Reviewing a minibinder against a Nitrospirota toxin

The site on this toxin, from an unclassified Nitrospirota bacterium, poses a problem of mixed charge. Arginines and lysines lie among acidic residues across its strands and loops, with only a few aromatic rings to pack against, so a binder side chain that reaches an opposite charge can easily meet a like one.

Target sequence: MRLATKEEIENFLHEFRRYWDGNIVPRRDARNENTLTELGLTIRQRAEEVRQLKYKDYSEGPFVDYGSENEEWWEFGKMVNNQEVYIKIKVYTSDSGARKGKCMSFHFPDEDKPIRYPYKTRRG

Starting minibinder, 90 residues: NRPDLRKLNARELAELLARQVDGRVDLKSGERKIIREIGVAAFAKILAVSDKGERRRFVEEAVAEARKKLDPEVGEQFAKQIRLLAKHLN

Here is the predicted structure of the unmutated complex.
Amino acid sequence: MRLATKEEIENFLHEFRRYWDGNIVPRRDARNENTLTELGLTIRQRAEEVRQLKYKDYSEGPFVDYGSENEEWWEFGKMVNNQEVYIKIKVYTSDSGARKGKCMSFHFPDEDKPIRYPYKTRRG
Amino acid sequence: NRPDLRKLNARELAELLARQVDGRVDLKSGERKIIREIGVAAFAKILAVSDKGERRRFVEEAVAEARKKLDPEVGEQFAKQIRLLAKHLN
């Protein structure tokens, strides 16, 4: 899969910040809420951590979906209060034609899906 | 850029299926494993035949299995995504 350029990542993050309302999609389980609680964050502080994402936080994407909607999602990671957090966000066009941002995930990473950081200088 | 689905093998199609469901419902690793296993079996059968009726039967068999093994929201997204991918194989 192709690595997104710094410019593509920064353009996406700018667009996401423009259209995102600060809410995180409710999950069928409590992963996002449990992470919020464990980090000791308010909902506003969580939103600010997402709005402060930088190109070096980029992990993978965009991922293109199949279907009648053309939407892309992107995966990021960052340290929040010394704990690594997985963040999945997207920008899409709604049925009404409005551009919208959505945050799908703000939770600790799964053991079988570690977060990679292509633009961080340390090589493992 | 979307890959040409007709160039993918059963494992690659199952990985794509899991990725598409994950983009909608944010899967856990146990759920990803279940989806991959059902998907590999289903796409192996689908790729082995050319008849659209037989392909549809294999898709719906996979959907029924997914609904038994996954919670309702994940199972319904599995159904939507496998039907979409199978349509693009025809």

Every structure and outcome described here is computed, and none has been measured. Each mutant is made from, and compared with, the best design so far, called the parent.

Mutant 1. With serine in place of Asp26 and leucine in place of Asp71, both in binder loops, the design is expected to be a weaker binder. In the parent, Asp26 forms salt bridges with target Arg27 and Lys88 and hydrogen bonds with Ser105 and His107, while Asp71 pairs with target Arg28. Both charges are removed, and the mutant cannot be placed reliably on the target, so their shares in the loss are unclear.

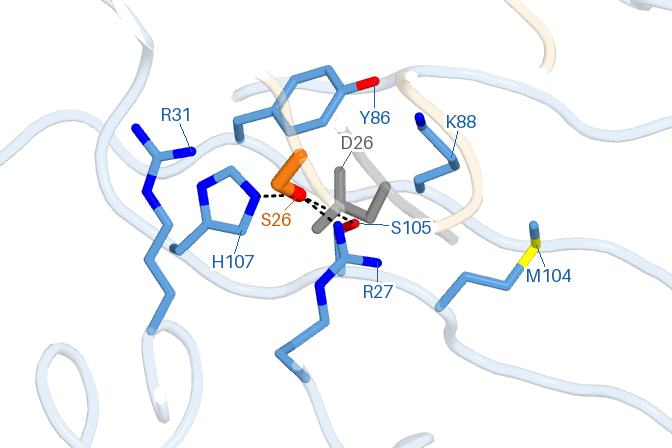
Serine (orange) in place of binder Asp26 (gray), with target residues including Arg27, Lys88, Ser105 and His107 in blue. The close-ups each come from a single predicted structure, whose polar contacts are dashed; only those that persist from model to model count as bonds in the text.

Mutant 2. Glutamate in place of Asp22 in helix 1, together with lysine in place of Glu31 in helix 2, is computed to be unfavorable. The parent's Asp22 bridges target Lys88 and Lys113, and its Glu31 pairs with target Arg28. Lengthening one acid and reversing the other could disturb either pairing, but no dependable model of the complex emerges to show how.

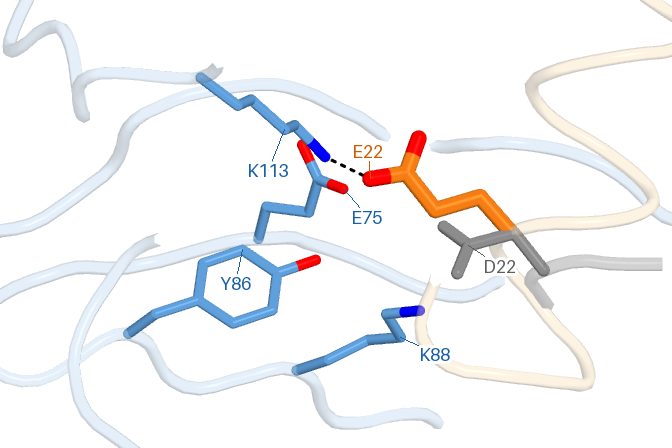
Glutamate in place of binder Asp22, near target Glu75, Tyr86, Lys88 and Lys113.

Mutant 3. Tyrosine in place of Arg2, in the binder's opening loop, plus lysine in place of Glu31 is predicted to be neutral. Tyr2 keeps the packing against target Tyr66 and extends it to Val64. Lys31 finds no lasting partner, and target Arg28 loses its salt bridges to binder positions 31 and 71. The added packing may offset these losses, or neither may matter much. The parent is retained.

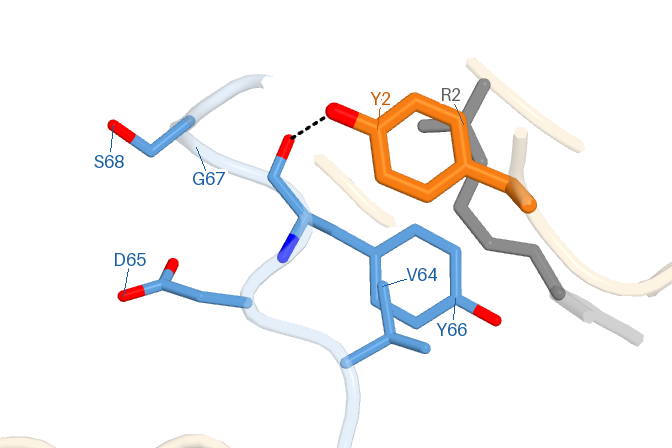
Tyrosine in place of binder Arg2, beside the target stretch from Val64 to Ser68.

Mutant 4. The modelled interaction gets weaker with serine in place of Asp26 as the only mutation. No trustworthy bound arrangement is found, but a short, neutral serine probably cannot replace a carboxylate that links target Arg27, Lys88, Ser105 and His107. This mutation is therefore enough to cause a loss without the Leu71 that accompanies it in mutant 1.

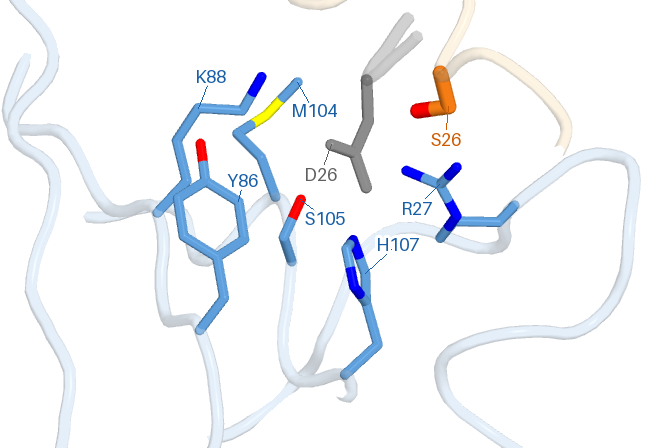
Serine in place of binder Asp26, among target Arg27, Tyr86, Lys88, Ser105 and His107.

Mutant 5. With valine in place of Pro3 and proline in place of Asp71, both in loops, the modelled interface improves. Val3 keeps the backbone hydrogen bond to target Tyr66 without proline's packing, and Pro71 gives up the salt bridge to target Arg28. Elsewhere, binder Gln20 gains a hydrogen bond to the backbone of target Val64, and binder Ser29 gains one to target Asp112. Binder Arg24 loses both an attraction to target Glu71 and a close approach to Lys90. Because proline restricts the backbone, the loops may settle differently, though neither mutation can be credited alone. This becomes the parent.

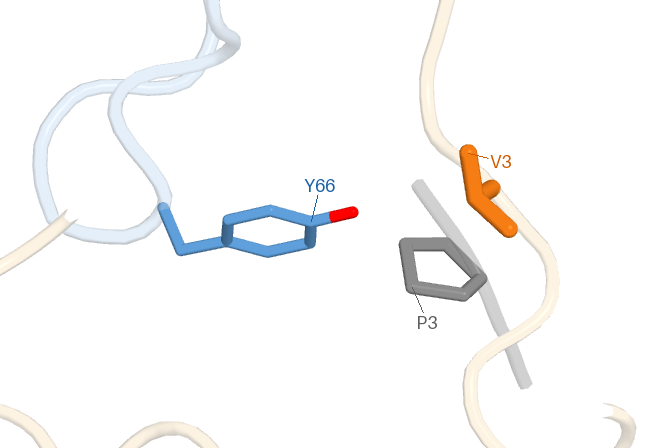
Valine in place of binder Pro3, next to target Tyr66.

Mutant 6. Isoleucine in place of Val3 leaves the modelled interaction essentially unchanged. Valine's backbone hydrogen bond to target Tyr66 gives way to a glancing contact, and the extra carbon appears to find nothing useful to cover. Val3 stays.

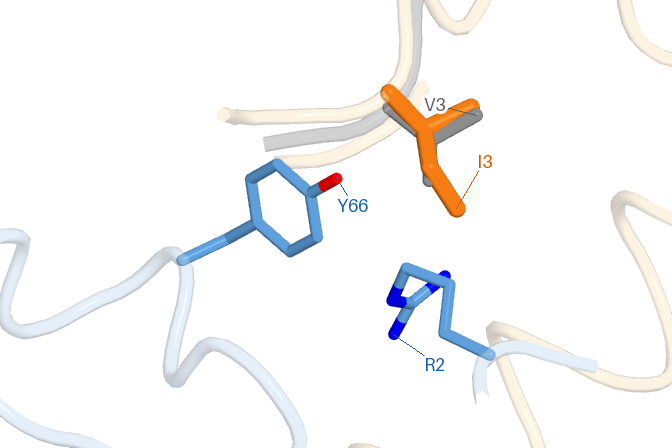
Isoleucine in place of binder Val3, with the target's Arg2 and Tyr66.

Mutant 7. Glutamate in place of Asn1, combined with lysine in place of Asp26, is predicted to be strongly deleterious. The binder's Asn1 only brushes the target, whereas Asp26 in this parent forms salt bridges with target Arg31 and Lys88. The mutant has no well-defined placement. A positive charge aimed into that basic cluster is the likelier cause, although the mutations are not separated.

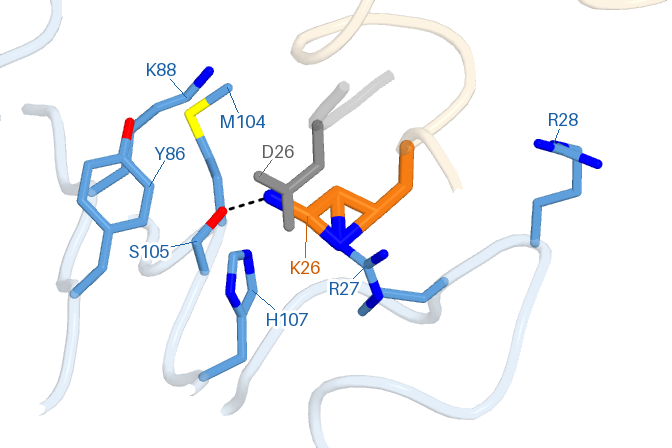
Lysine in place of binder Asp26, with target Arg27, Arg28, Lys88 and His107.

Mutant 8. A design with glutamate in place of Arg19 and valine in place of Asp22, both in helix 1, is expected to be a much weaker binder. The parent's Arg19 lies against target Phe63 and Trp73, and its Asp22 pairs with target Lys88 and Lys113. Valine cannot form those salt bridges, and Glu19 may be repelled by target Glu60. Both explanations are inferences, since the predicted complex is too uncertain to inspect.

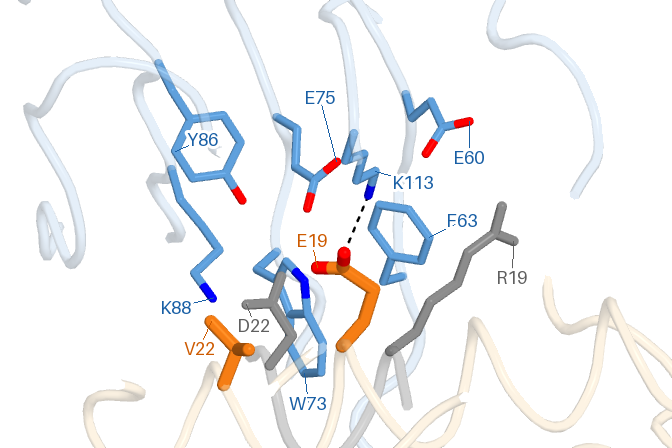
Glutamate in place of binder Arg19 and valine in place of Asp22, with target Glu60, Phe63, Trp73, Lys88 and Lys113.

Mutant 9. Given proline in place of Asp26 and alanine in place of Leu27, the modelled interface deteriorates sharply. In the parent, the backbone of this binder loop hydrogen-bonds to target Arg28 and Arg31, with Leu27 contributing at Arg31. Proline removes both the carboxylate and a backbone NH and may reshape the loop. Without a credible docked structure, the alanine's part is unknown.

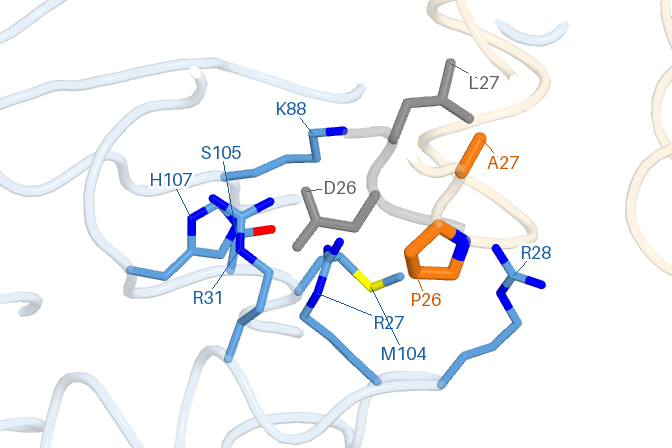
Proline in place of binder Asp26 and alanine in place of Leu27, near target Arg27, Arg28, Arg31 and Lys88.

Mutant 10. Threonine in place of Asn1, along with histidine in place of Arg24 in helix 1, is computed to be favorable. Binder position 1 still only grazes the target. His24 keeps the backbone hydrogen bond to target Arg27 and exchanges a salt bridge with target Asp65 for a hydrogen bond, while binder Asp26 loses its salt bridge to target Arg31. A compact, largely neutral ring may suit this partly basic neighborhood better than arginine, but its effect is not isolated. Both mutations are carried forward.

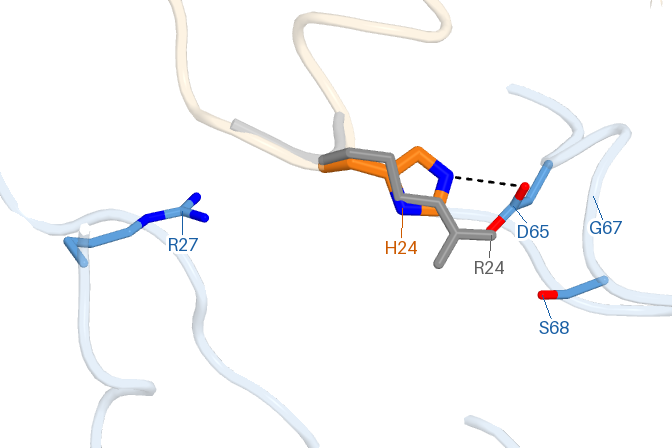
Histidine in place of binder Arg24, with target Arg27, Asp65, Gly67 and Ser68.

Mutant 11. Aspartate in place of Glu31 makes the modelled interaction weaker. The shorter acid no longer pairs with target Arg28, which also loses its backbone hydrogen bonds with binder Val25 and Asp26. Glutamate's reach may help seat this loop. Yet mutant 3 loses the same salt bridge at no net cost, in another background and alongside Tyr2, so that bridge may not be the whole explanation.

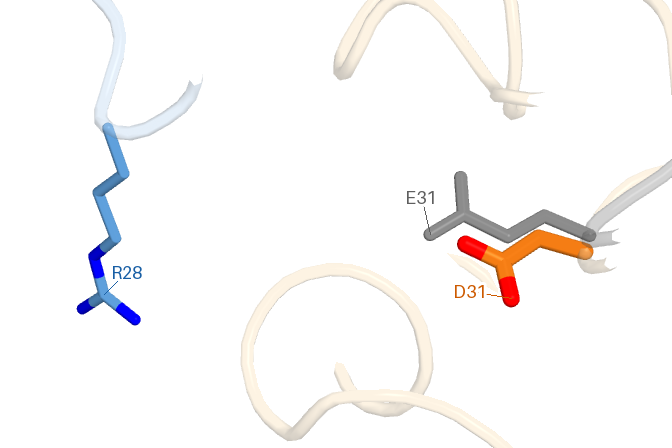
Aspartate in place of binder Glu31, opposite target Arg28.

Mutant 12. On its own, glutamate in place of Asp22 is predicted to be highly deleterious. Glu22 keeps the salt bridge to target Lys113 and the backbone hydrogen bond to Lys88, but no longer pairs with the charge of Lys88. Binder Val25 and Asp26 lose backbone hydrogen bonds to target Arg28 and Arg31, respectively, and binder Arg19 now sits close to the like charge of target Lys113. One extra methylene seems enough to unsettle the neighboring loop.

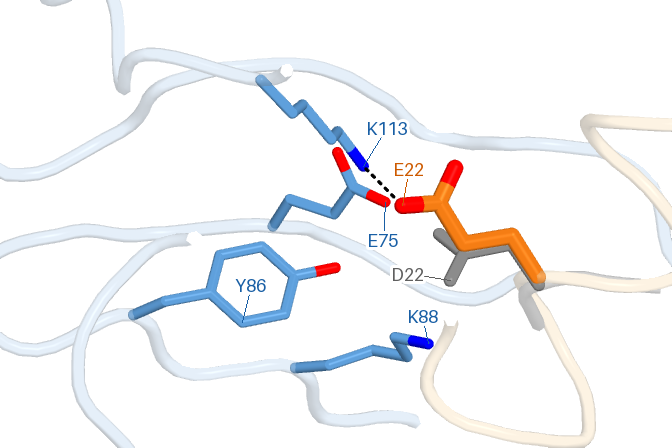
Glutamate in place of binder Asp22, shown with target Glu75, Tyr86, Lys88 and Lys113.

Mutant 13. With tyrosine in place of Arg32 in helix 2 and tryptophan in place of Glu73 in helix 4, the modelled interface deteriorates. Tyr32 scarcely reaches target Lys113, against which the arginine packs despite their shared charge. Trp73 rests on target Arg28 as glutamate does, but Arg28 loses its backbone hydrogen bonds with binder Val25 and Asp26. Either bulky ring could be responsible.

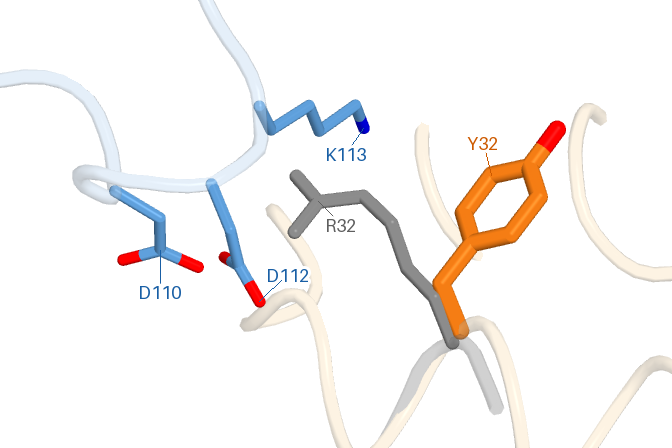
Tyrosine in place of binder Arg32, near target Asp110, Asp112 and Lys113.

Mutant 14. Serine in place of Arg2 and isoleucine in place of Lys28 are together computed to be unfavorable. The parent's Arg2 packs against target Tyr66, and its Lys28 lies against target Arg31 and forms a salt bridge with Asp29. Both new loop residues make only marginal contact. Removing a positive charge near target Arg28 and Arg31 apparently does not repay the lost packing and pairing.

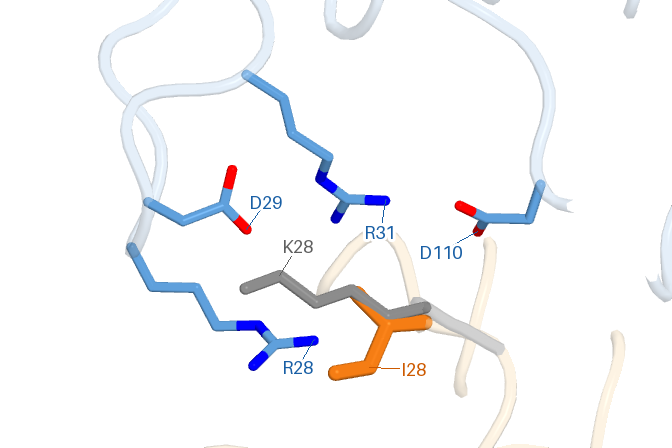
Isoleucine in place of binder Lys28, with target Arg28, Asp29, Arg31 and Asp110.

Mutant 15. The modelled interaction gets far weaker with glutamate in place of Asp26 and histidine in place of Arg32. The parent's Asp26 fits among target Arg27, Lys88, Ser105 and His107, and its Arg32 leans on target Lys113. The mutant settles into no convincing complex. A longer acid may overshoot those closely arranged partners, though the histidine could also contribute.

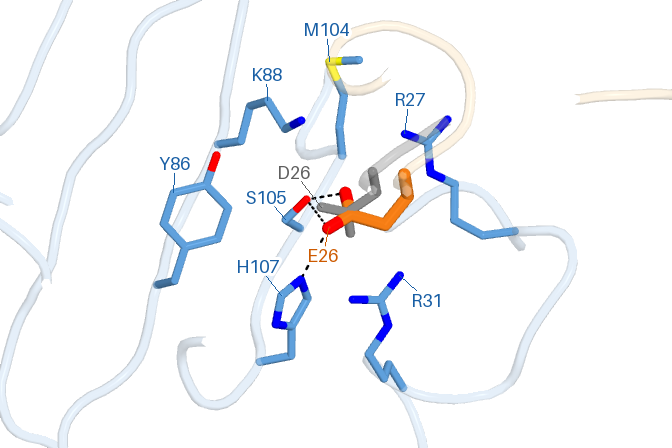
Glutamate in place of binder Asp26, among target Arg27, Arg31, Lys88, Ser105 and His107.

Mutant 16. Lysine in place of Arg32 is expected to give a weaker binder. Lys32 remains near the like charge of target Lys113 but no longer packs against it, and binder Asp22 loses its salt bridge to that same lysine. New contacts, from binder Asp26 to target Arg31 and from binder Ser29 to target Asp110, do not make up the difference. Arginine's flat guanidinium may help position Lys113.

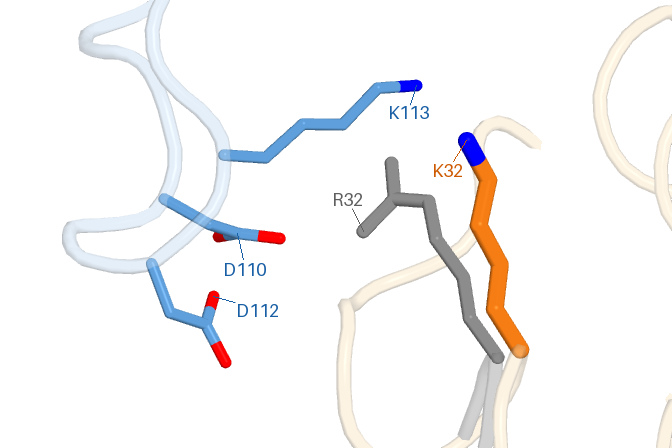
Lysine in place of binder Arg32, beside target Asp110, Asp112 and Lys113.

Mutant 17. Aspartate in place of His24 is predicted to be deleterious. The backbone hydrogen bond to target Arg27 survives, but the hydrogen bond to target Asp65 disappears. Arginine and histidine can both donate to that carboxylate, whereas aspartate offers it a like charge, which plausibly explains the loss.

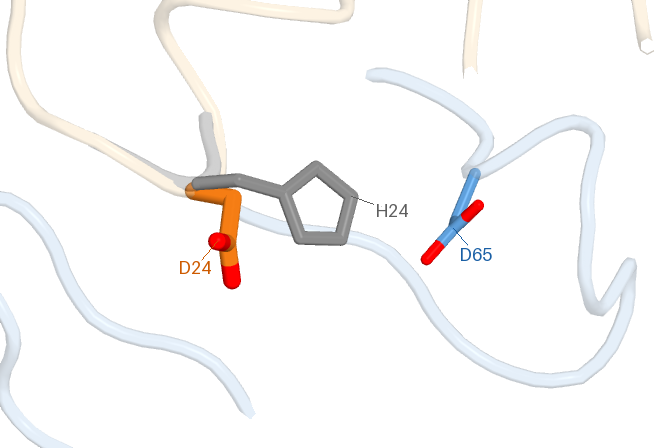
Aspartate in place of binder His24, with target Asp65.

Mutant 18. With isoleucine in place of Leu84 in helix 4, the modelled interaction gets stronger. Leucine only skims target Tyr66 and Gly67, while isoleucine packs against both, and binder His88 now also meets Tyr66. Branching closer to the backbone seems to fit this target loop more snugly. The mutation is kept.

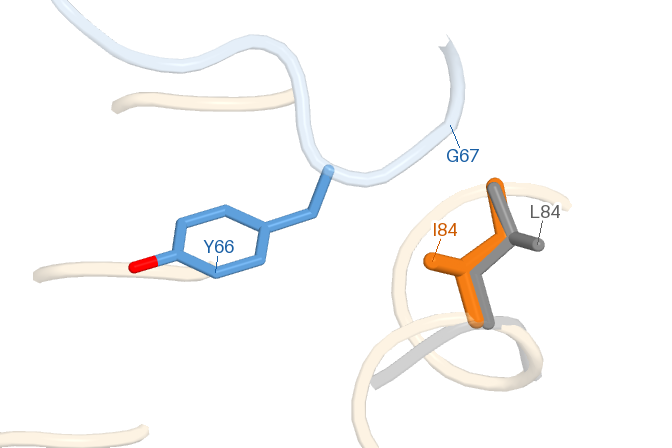
Isoleucine in place of binder Leu84, next to target Tyr66 and Gly67.

Mutant 18 is the best design overall and is expected to be a far stronger binder than the starting design. It carries Thr1, Val3, His24, Pro71 and Ile84.

Final sequence: TRVDLRKLNARELAELLARQVDGHVDLKSGERKIIREIGVAAFAKILAVSDKGERRRFVEEAVAEARKKLPPEVGEQFAKQIRILAKHLN

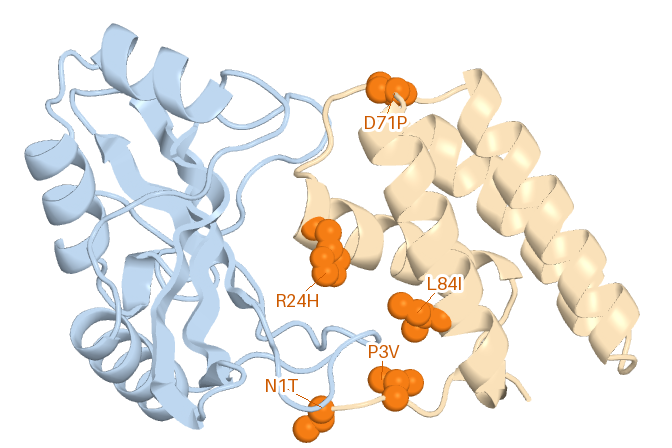
The final complex, with the target in pale blue, the binder in pale orange and side chains that differ from the start as orange spheres.

The predictions favor a binder that presents short acids to the target's basic center. Binder Asp22 serves target Lys88 and Lys113, and binder Asp26 serves target Arg27, Lys88, Ser105 and His107, while the backbone of binder residues 24 to 27 hydrogen-bonds to the target's arginines. Length appears to matter as well as charge: glutamate at 22 is computed to be very costly, and every mutant that replaces Asp26 fares worse.

Around this center, the models favor a hydrogen-bond donor such as histidine at binder position 24 for target Asp65, glutamate over aspartate at 31 for target Arg28, and arginine over lysine at 32 beside target Lys113. Target Tyr66 calls for close packing, supplied by binder Leu5, Leu16, Gln20, Ile84, Leu85 and their neighbors, with isoleucine preferred to leucine at 84. Binder positions 1 and 3 appear more tolerant, and the acid at 71 seems dispensable. The changes to avoid, by these predictions, are removing, reversing or lengthening the central aspartates, placing an acid opposite target Asp65, and assuming that a side chain of the same charge will fit equally well.